# Designing a nanobody against a PqqD family peptide chaperone

How does a binder grip a surface where opposite charges sit side by side? This site on the HPr-rel-A system PqqD family peptide chaperone from Accumulibacter sp. mixes carboxylates, arginines and a few nonpolar side chains, so a group that suits one spot may repel its neighbour. None of these nanobodies has been made or assayed; all structures and outcomes are computed.

Target sequence: MGDAAREENLCVSRAAASSGLLWRSWEDDLYIVHQASSAETHVFNGPTAAILRLLDDRPLALDNLKTHVEEALGAQRGDLAEADFYFAVHRLDELGLIECVQAADDVR

Starting nanobody: EVQLVESGGGVVQPGGSLRLSCVASRIIVSISIMAWYRQTPGNQRDWLATIWSSGELDYADSVKGRFTVSRDNAKNTVYLQMNSLRPEDTALYYCRDSGKGYWGQGTLVTVSS

Backbone model:
């Protein structure tokens, strides 16, 4: 119960390496993002970009993040395939742009 | 093109109140994720508050209990009611569409005795 509660209570936040990102829209649903810390340029789709934009405000609970992304994209709950969502999270984590940490009690 | 236009900034004494407005065009506030930020010279923008499309509200600890976000969907406007203002609240205040990444140009609030 405690271990499951801790895993359910994970939150996602911007990592320090994600400061100073340079953004350019490319076609309606693609974003070119330059990461100064690695000198790399990435292309992100709408869901991936929405994760980063939402996390500018504050850390968000991982359990709720997919729903928040759907809201940001104007989609209905469930419209974003779970596999596509977790692929985006995993890619951002691999690039060092986000991190998952123990959630505080007031994380949405 | 999307525009977010903040207004209502001004000079106020410590302990005073101001209400900021953010009028949006080309987005619909009632189904958007809207946020308020502020910025002092030489610093990054600081997040203050978010109003989710559901109407749920989140606040930064530094303003909780003093600032209140609301919206008027008929006017496509988000408000920030600021009470019990302090000199450290002096900043340029920005409205943001957090889901789509749009920013306003800001409105200046000065709190001085």
């Amino acid at each position: 119960m405690g271990d499951a509660a801790r895993e359910e209570n994970l939150c996602v936040s911007r990592a320090a390496a994600s400061s100073g990102l340079l953004w350019r829209s490319w076609e309606d649903d693609l974003y070119i993002v330059h990461q100064a810390s690695s000198a790399e340029t990435h292309v992100f789709n709408g869901p991936t970009a929405a994760i980063l934009r939402l996390l500018d405000d504050r850390p968000l609970a991982l359990d709720n993040l997919k729903t928040h992304v759907e809201e940001a994209l104007g989609a209905q709950r469930g419209d974003l395939a779970e596999a596509d969502f977790y692929f985006a999270v995993h890619r951002l984590d691999e690039l060092g742009l986000i991190e998952c940490v123990q959630a505080a009690d007031d994380v949405r | 093109e999307v525009q977010l236009v903040e207004s209502g900034g001004g000079v106020v004494q410590p302990g005073g109140s101001l209400r900021l407005s953010c009028v949006a065009s080309r987005i619909i506030v009632s189904i958007s994720i809207m946020a308020w930020y502020r910025q002092t010279p030489g610093n990054q923008r600081d997040w203050l508050a978010t109003i989710w499309s559901s109407g749920e509200l989140d606040y930064a600890d530094s303003v909780k209990g003093r600032f209140t976000v609301s919206r008027d969907n008929a006017k496509n406007t988000v408000y920030l009611q600021m009470n019990s203002l302090r000199p450290e609240d002096t900043a340029l205040y920005y409205c943001r569409d957090s889901g789509k990444g749009y920013w306003g140009q800001g409105t200046l609030v000065t709190v001085s005795s």

Numbering runs sequentially along each chain, with no antibody scheme. At the start, the binder's Tyr37, Thr50, Arg96 and Ser98 converge on the target's helical Asp57, while CDR2 reaches the target's His68 and Glu71 in a helix and Arg58, Leu60 and Arg108 in loops. Each round edits the working design, the best so far. Edited residues always belong to the binder.

1. What happens when CDR2 takes Trp52 to Tyr, Ser53 to Asn and Asp58 to Tyr? Trp52 packs against the target's Leu60, His68 and Arg108, Ser53 hydrogen-bonds to its Glu71, and Asp58 forms salt bridges with its Arg58 and Arg108. Predicted affinity increases, and all three edits enter the working design. Tyr52 hydrogen-bonds to Arg58 and rests on His68, Tyr58 lies against Arg58, and Asn53 touches Glu71 without the hydrogen bonds. The binder's Ile33 also shifts from Glu71 and Ala72 toward His68. Tyrosine may suit arginine by offering both a flat face and a hydroxyl, though no single edit can claim the gain.

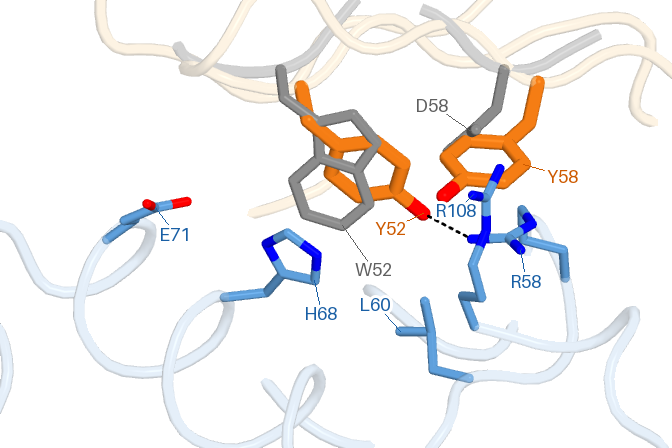
Trp52 to Tyr and Asp58 to Tyr near the target's Arg58, His68 and Arg108, with old side chains gray, new ones orange and target residues blue. These views use one predicted model apiece and draw its polar contacts as dashes; some don't hold up in repeat predictions, and the text doesn't count them.

2. How about Tyr58 to Thr, with Ser98 to Thr and Gly101 to Ser in CDR3? Tyr58 covers the target's Arg58, Ser98 hydrogen-bonds to its Asp57, and Gly101 grazes its Arg53. The set is predicted to be strongly deleterious. No reliable binding arrangement emerges, so there are no new contacts to read. Losing the ring or crowding CDR3 could be responsible.

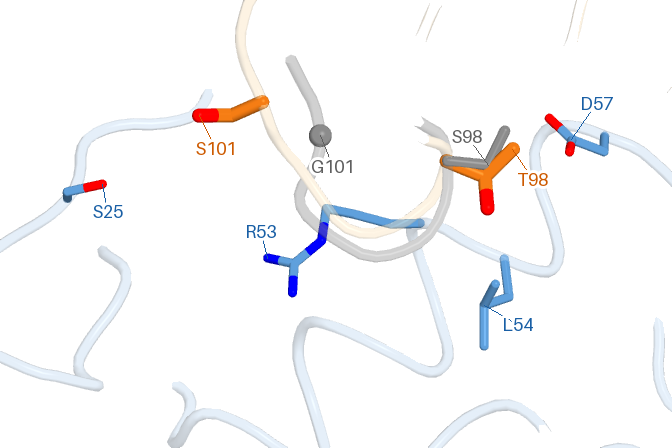
Ser98 to Thr and Gly101 to Ser, overlaid on the earlier pose near the target's Arg53 and Asp57.

3. Can the interface take Tyr52 to Arg, Tyr58 to Arg and Ser98 to Glu? Both tyrosines contact the target's Arg58, and Ser98 bonds to its Asp57. Predicted affinity decreases sharply, and the placement becomes uncertain. Each edit brings a charge toward one of the same sign, making repulsion a plausible cause.

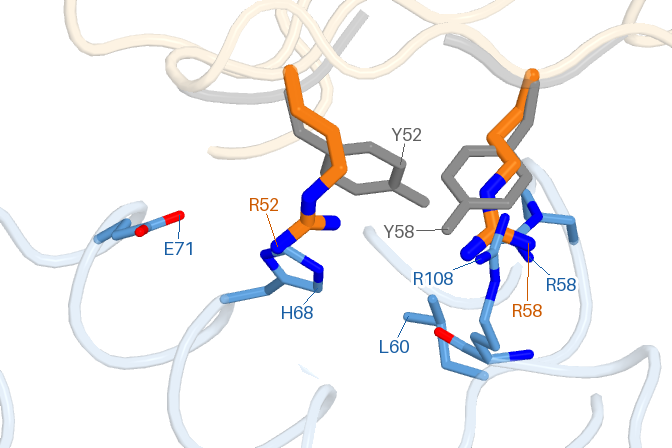
Tyr52 to Arg and Tyr58 to Arg, superimposed on the earlier pose by the target's Arg58, His68 and Arg108.

4. What does Ala35 to Val do by itself? This CDR1 alanine only brushes the target's Asp57. The edit is predicted to be highly deleterious, leaving no convincing complex. A larger side chain probably crowds the polar groups gathered around that aspartate.

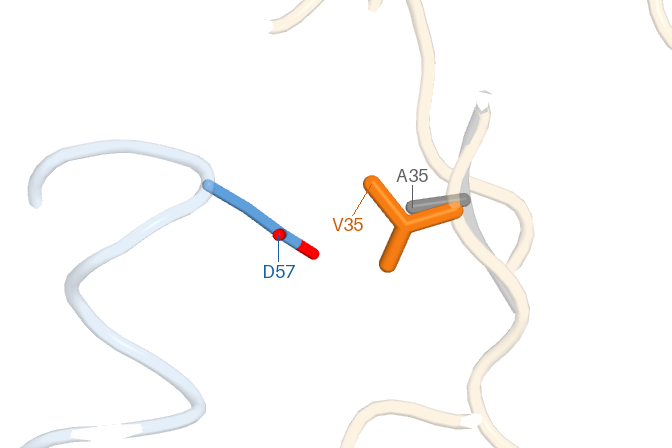
Ala35 to Val, set on the earlier pose beside the target's Asp57.

5. What of Ala35 to Asn, Thr50 to Gly and Lys100 to Tyr? Ala35 borders the target's Asp57, Thr50 in CDR2 hydrogen-bonds to it, and Lys100 in CDR3 lightly touches Arg53 and Ala72. Predicted affinity decreases greatly, with no dependable pose. Glycine removes a hydroxyl partner for Asp57 and asparagine again enlarges position 35, but the three effects cannot be separated.

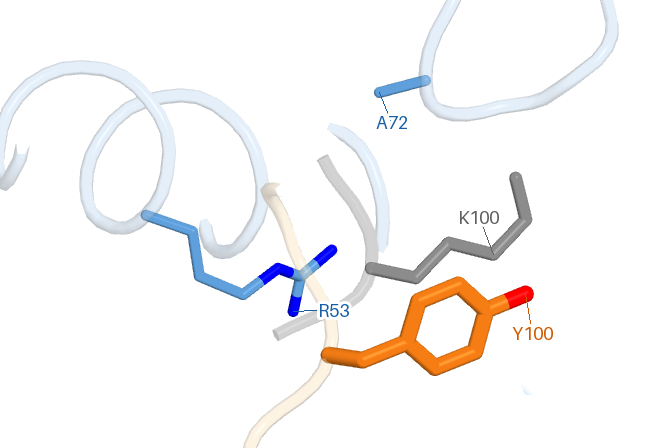
Lys100 to Tyr, placed on the earlier pose near the target's Arg53 and Ala72.

6. How do Ile33 to Ser, Tyr58 to Ile and Ser98 to His fare? Ile33 in CDR1 nestles against the target's Leu54 and His68, Tyr58 meets its Arg58, and Ser98 its Asp57. A large decrease in affinity is predicted, and the docking is unresolved. Serine would give up nonpolar contact, while histidine may be too bulky beside Asp57.

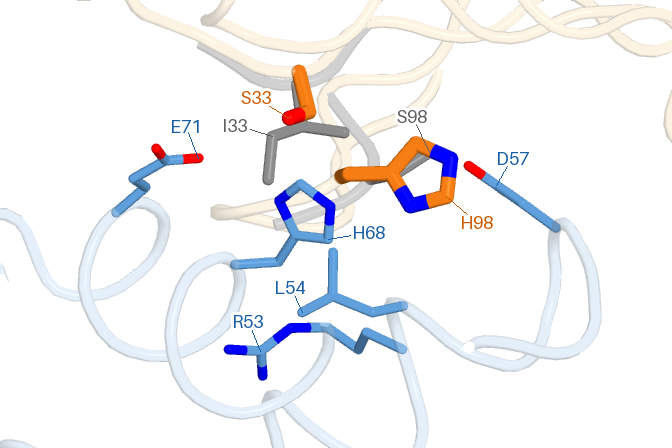
Ile33 to Ser and Ser98 to His, overlaid on the earlier pose with the target's Leu54, Asp57 and His68.

7. What follows from Ser98 to Gly alone? The serine is one of several hydrogen-bond partners of the target's Asp57. Its removal is predicted to be severely deleterious, and no trustworthy pose remains. Since the threonine, glutamate and histidine variants also fall back, albeit alongside other edits, this spot seems to need a hydroxyl on a very small side chain.

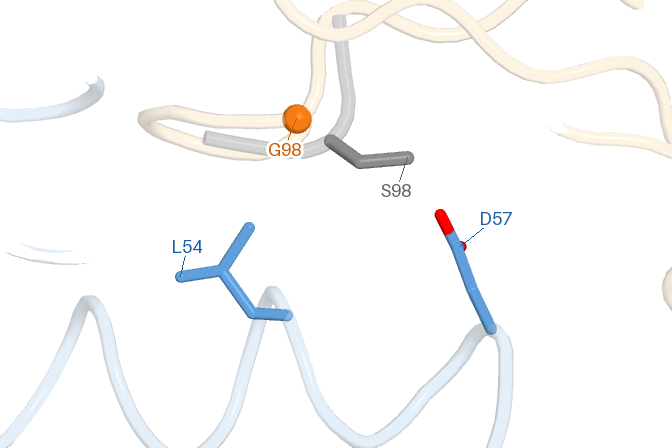
Ser98 to Gly, shown on the earlier pose near the target's Leu54 and Asp57.

8. What if three charged residues turn aromatic, with Glu56 to Trp, Arg96 to Tyr and Lys100 to Phe? Glu56 in CDR2 pairs with the target's Arg108. Arg96 in CDR3 forms salt bridges with its Asp56 and Asp57 and bonds to the Arg53 backbone, while Lys100 skims Arg53 and Ala72. Predicted affinity decreases steeply, and the binder finds no clear seat. Neutral rings cannot form those salt bridges, which may explain the loss.

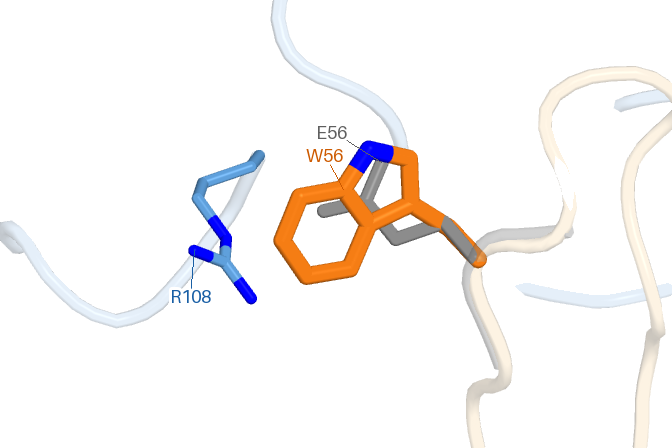
Glu56 to Trp, superimposed on the earlier pose next to the target's Arg108.

9. Does it matter if Asn53 goes to Asp, keeping nearly the same shape? Asn53 rests against the target's Glu71. The swap is predicted to be very deleterious and yields no credible pose. It would put two carboxylates together, so repulsion is the likely reason.

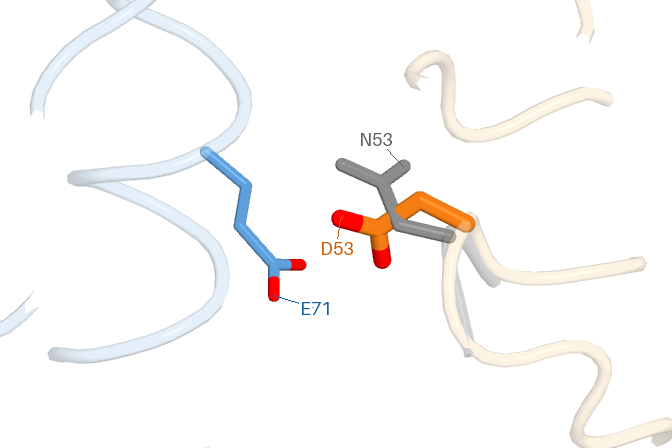
Asn53 to Asp, set on the earlier pose beside the target's Glu71.

10. What about Tyr58 to Leu, with nothing else changed? The ring lies along the target's Arg58. Predicted affinity decreases markedly, with no well-defined complex. Greasy bulk appears insufficient here: leucine has neither tyrosine's aromatic face nor the charge with which the original aspartate engaged arginine.

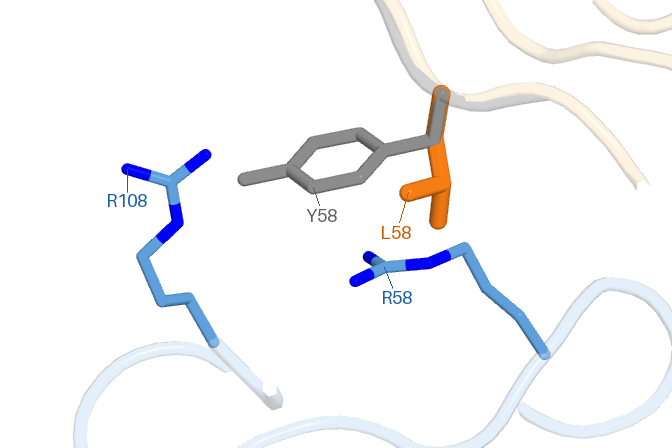
Tyr58 to Leu, placed on the earlier pose by the target's Arg58 and Arg108.

11. Where do Asn53 to Ser, Ser54 to Asp and Tyr58 to Asp lead? Asn53 touches the target's Glu71 and Tyr58 its Arg58, while Ser54 in CDR2 has no steady partner. Together they are predicted to be strongly deleterious, and the pose is in doubt. Two edits restore starting residues, so suspicion falls on the new Asp54, perhaps repelled by Glu71, or on a mismatch with Tyr52.

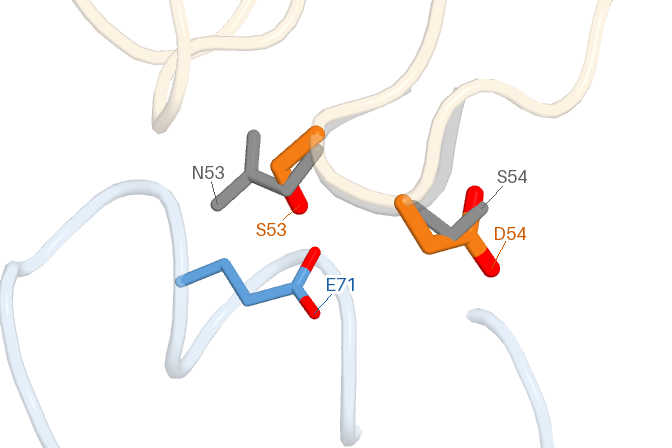
Asn53 to Ser and Ser54 to Asp, overlaid on the earlier pose near the target's Glu71.

12. How does CDR3 respond to Gly101 to Pro? The glycine hardly touches the target's Arg53. Predicted affinity decreases by a wide margin, and no firm placement is found. So faint a contact does not explain this; proline may distort the loop carrying Arg96 and Ser98.

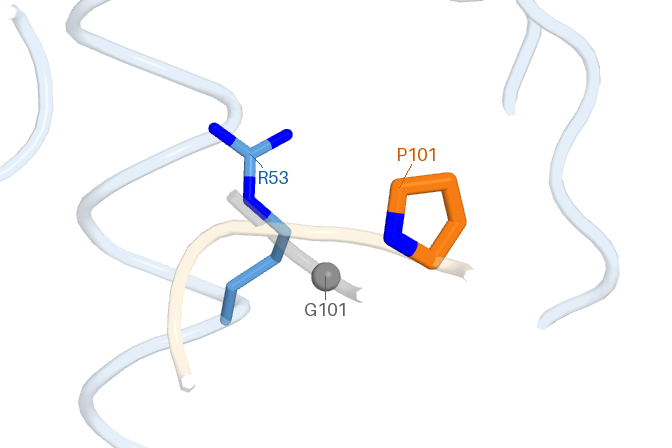
Gly101 to Pro, shown on the earlier pose with the target's Arg53.

13. What comes of Asn53 to Tyr, Tyr58 to Arg and Arg96 to Tyr? The old residues meet the target's Glu71, its Arg58, and its Asp56 and Asp57, respectively. The combination is predicted to be highly deleterious, without a reliable pose. Lost salt bridges and facing arginines are both candidates, leaving the effect of Tyr53 unknown.

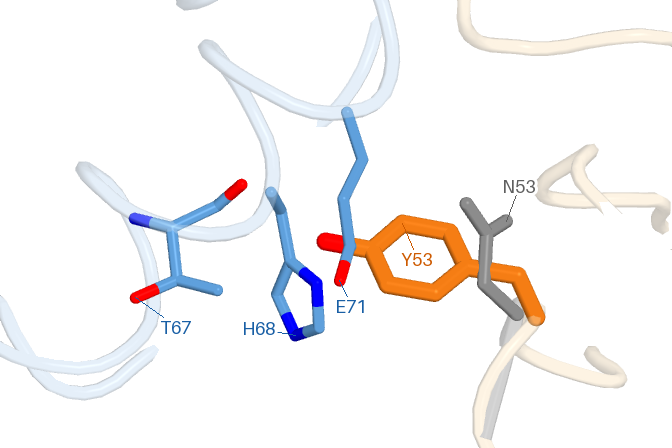
Asn53 to Tyr, superimposed on the earlier pose near the target's Thr67, His68 and Glu71.

14. And Ala35 to Asn with Tyr52 to Arg and Tyr58 to Arg? Ala35 sits at the edge of the target's Asp57, and the tyrosines share its Arg58. Predicted affinity decreases heavily, and the binding geometry is unsettled. Ser98 is intact this time, so crowding at position 35, repulsion from Arg58, or both may suffice.

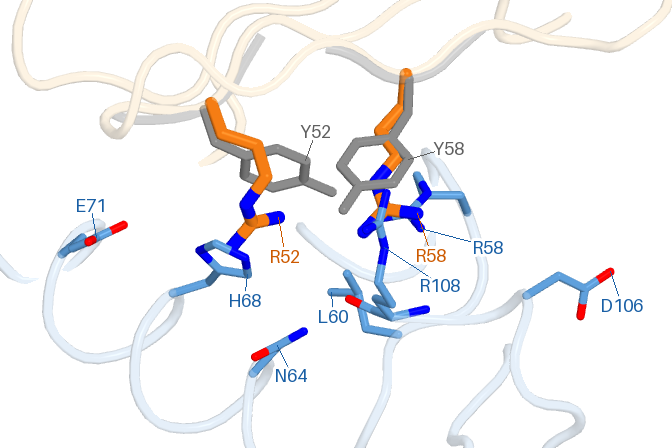
Tyr52 to Arg and Tyr58 to Arg, set on the earlier pose with the target's Arg58, Asp106 and Arg108.

15. How does Gly101 to Val compare? Again the glycine makes only glancing contact with the target's Arg53. Valine is predicted to be severely deleterious, giving no convincing pose. Considering the proline and serine variants too, the loop may need glycine's backbone freedom or its lack of a side chain.

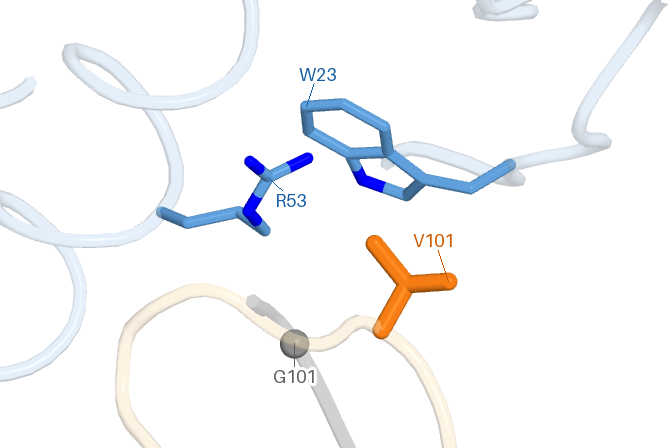
Gly101 to Val, placed on the earlier pose near the target's Trp23 and Arg53.

16. What does Ile31 to Lys do in CDR1? The isoleucine has no lasting contact with the target. The edit is predicted to be strongly beneficial and joins the working design. Lys31 only grazes the target's Glu71, too little to explain the gain. Longer-range attraction to that carboxylate, or replacing an exposed greasy side chain, may contribute.

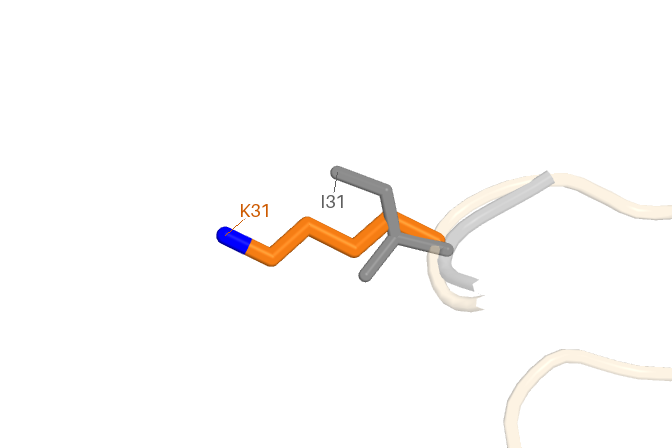
Ile31 to Lys, with no target residue close enough to be drawn.

The best design overall carries Ile31 to Lys, Trp52 to Tyr, Ser53 to Asn and Asp58 to Tyr. Its predicted affinity is far above that of the start, and its interface is modelled with confidence.

Final nanobody: EVQLVESGGGVVQPGGSLRLSCVASRIIVSKSIMAWYRQTPGNQRDWLATIYNSGELYYADSVKGRFTVSRDNAKNTVYLQMNSLRPEDTALYYCRDSGKGYWGQGTLVTVSS

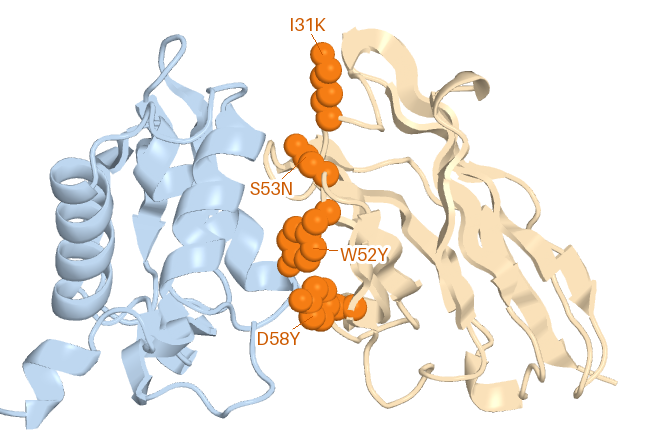
The whole final complex, with the target pale blue, the binder pale orange and side chains that differ from the start as orange spheres.

So what does this target want? The predictions favor surrounding its Asp57 with hydrogen-bonding groups from the binder's Tyr37, Thr50 and Ser98, with Arg96 pairing with both Asp56 and Asp57. They favor tyrosines at binder positions 52 and 58 against the target's Arg58, which the framework's Trp47 also covers, and nonpolar Ile33 against its Leu54 and His68. Toward the target's Glu71, they favor neutral Asn53 and a peripheral Lys31. The binder's Gly99 and Lys100 add hydrogen bonds to the target's Arg53 and the Ala72 backbone, respectively.

The predictions disfavor placing like charges together, removing Ser98's hydroxyl, trading Tyr58 for an aliphatic side chain, and enlarging Ala35 or Gly101, even though those last two scarcely touch the target.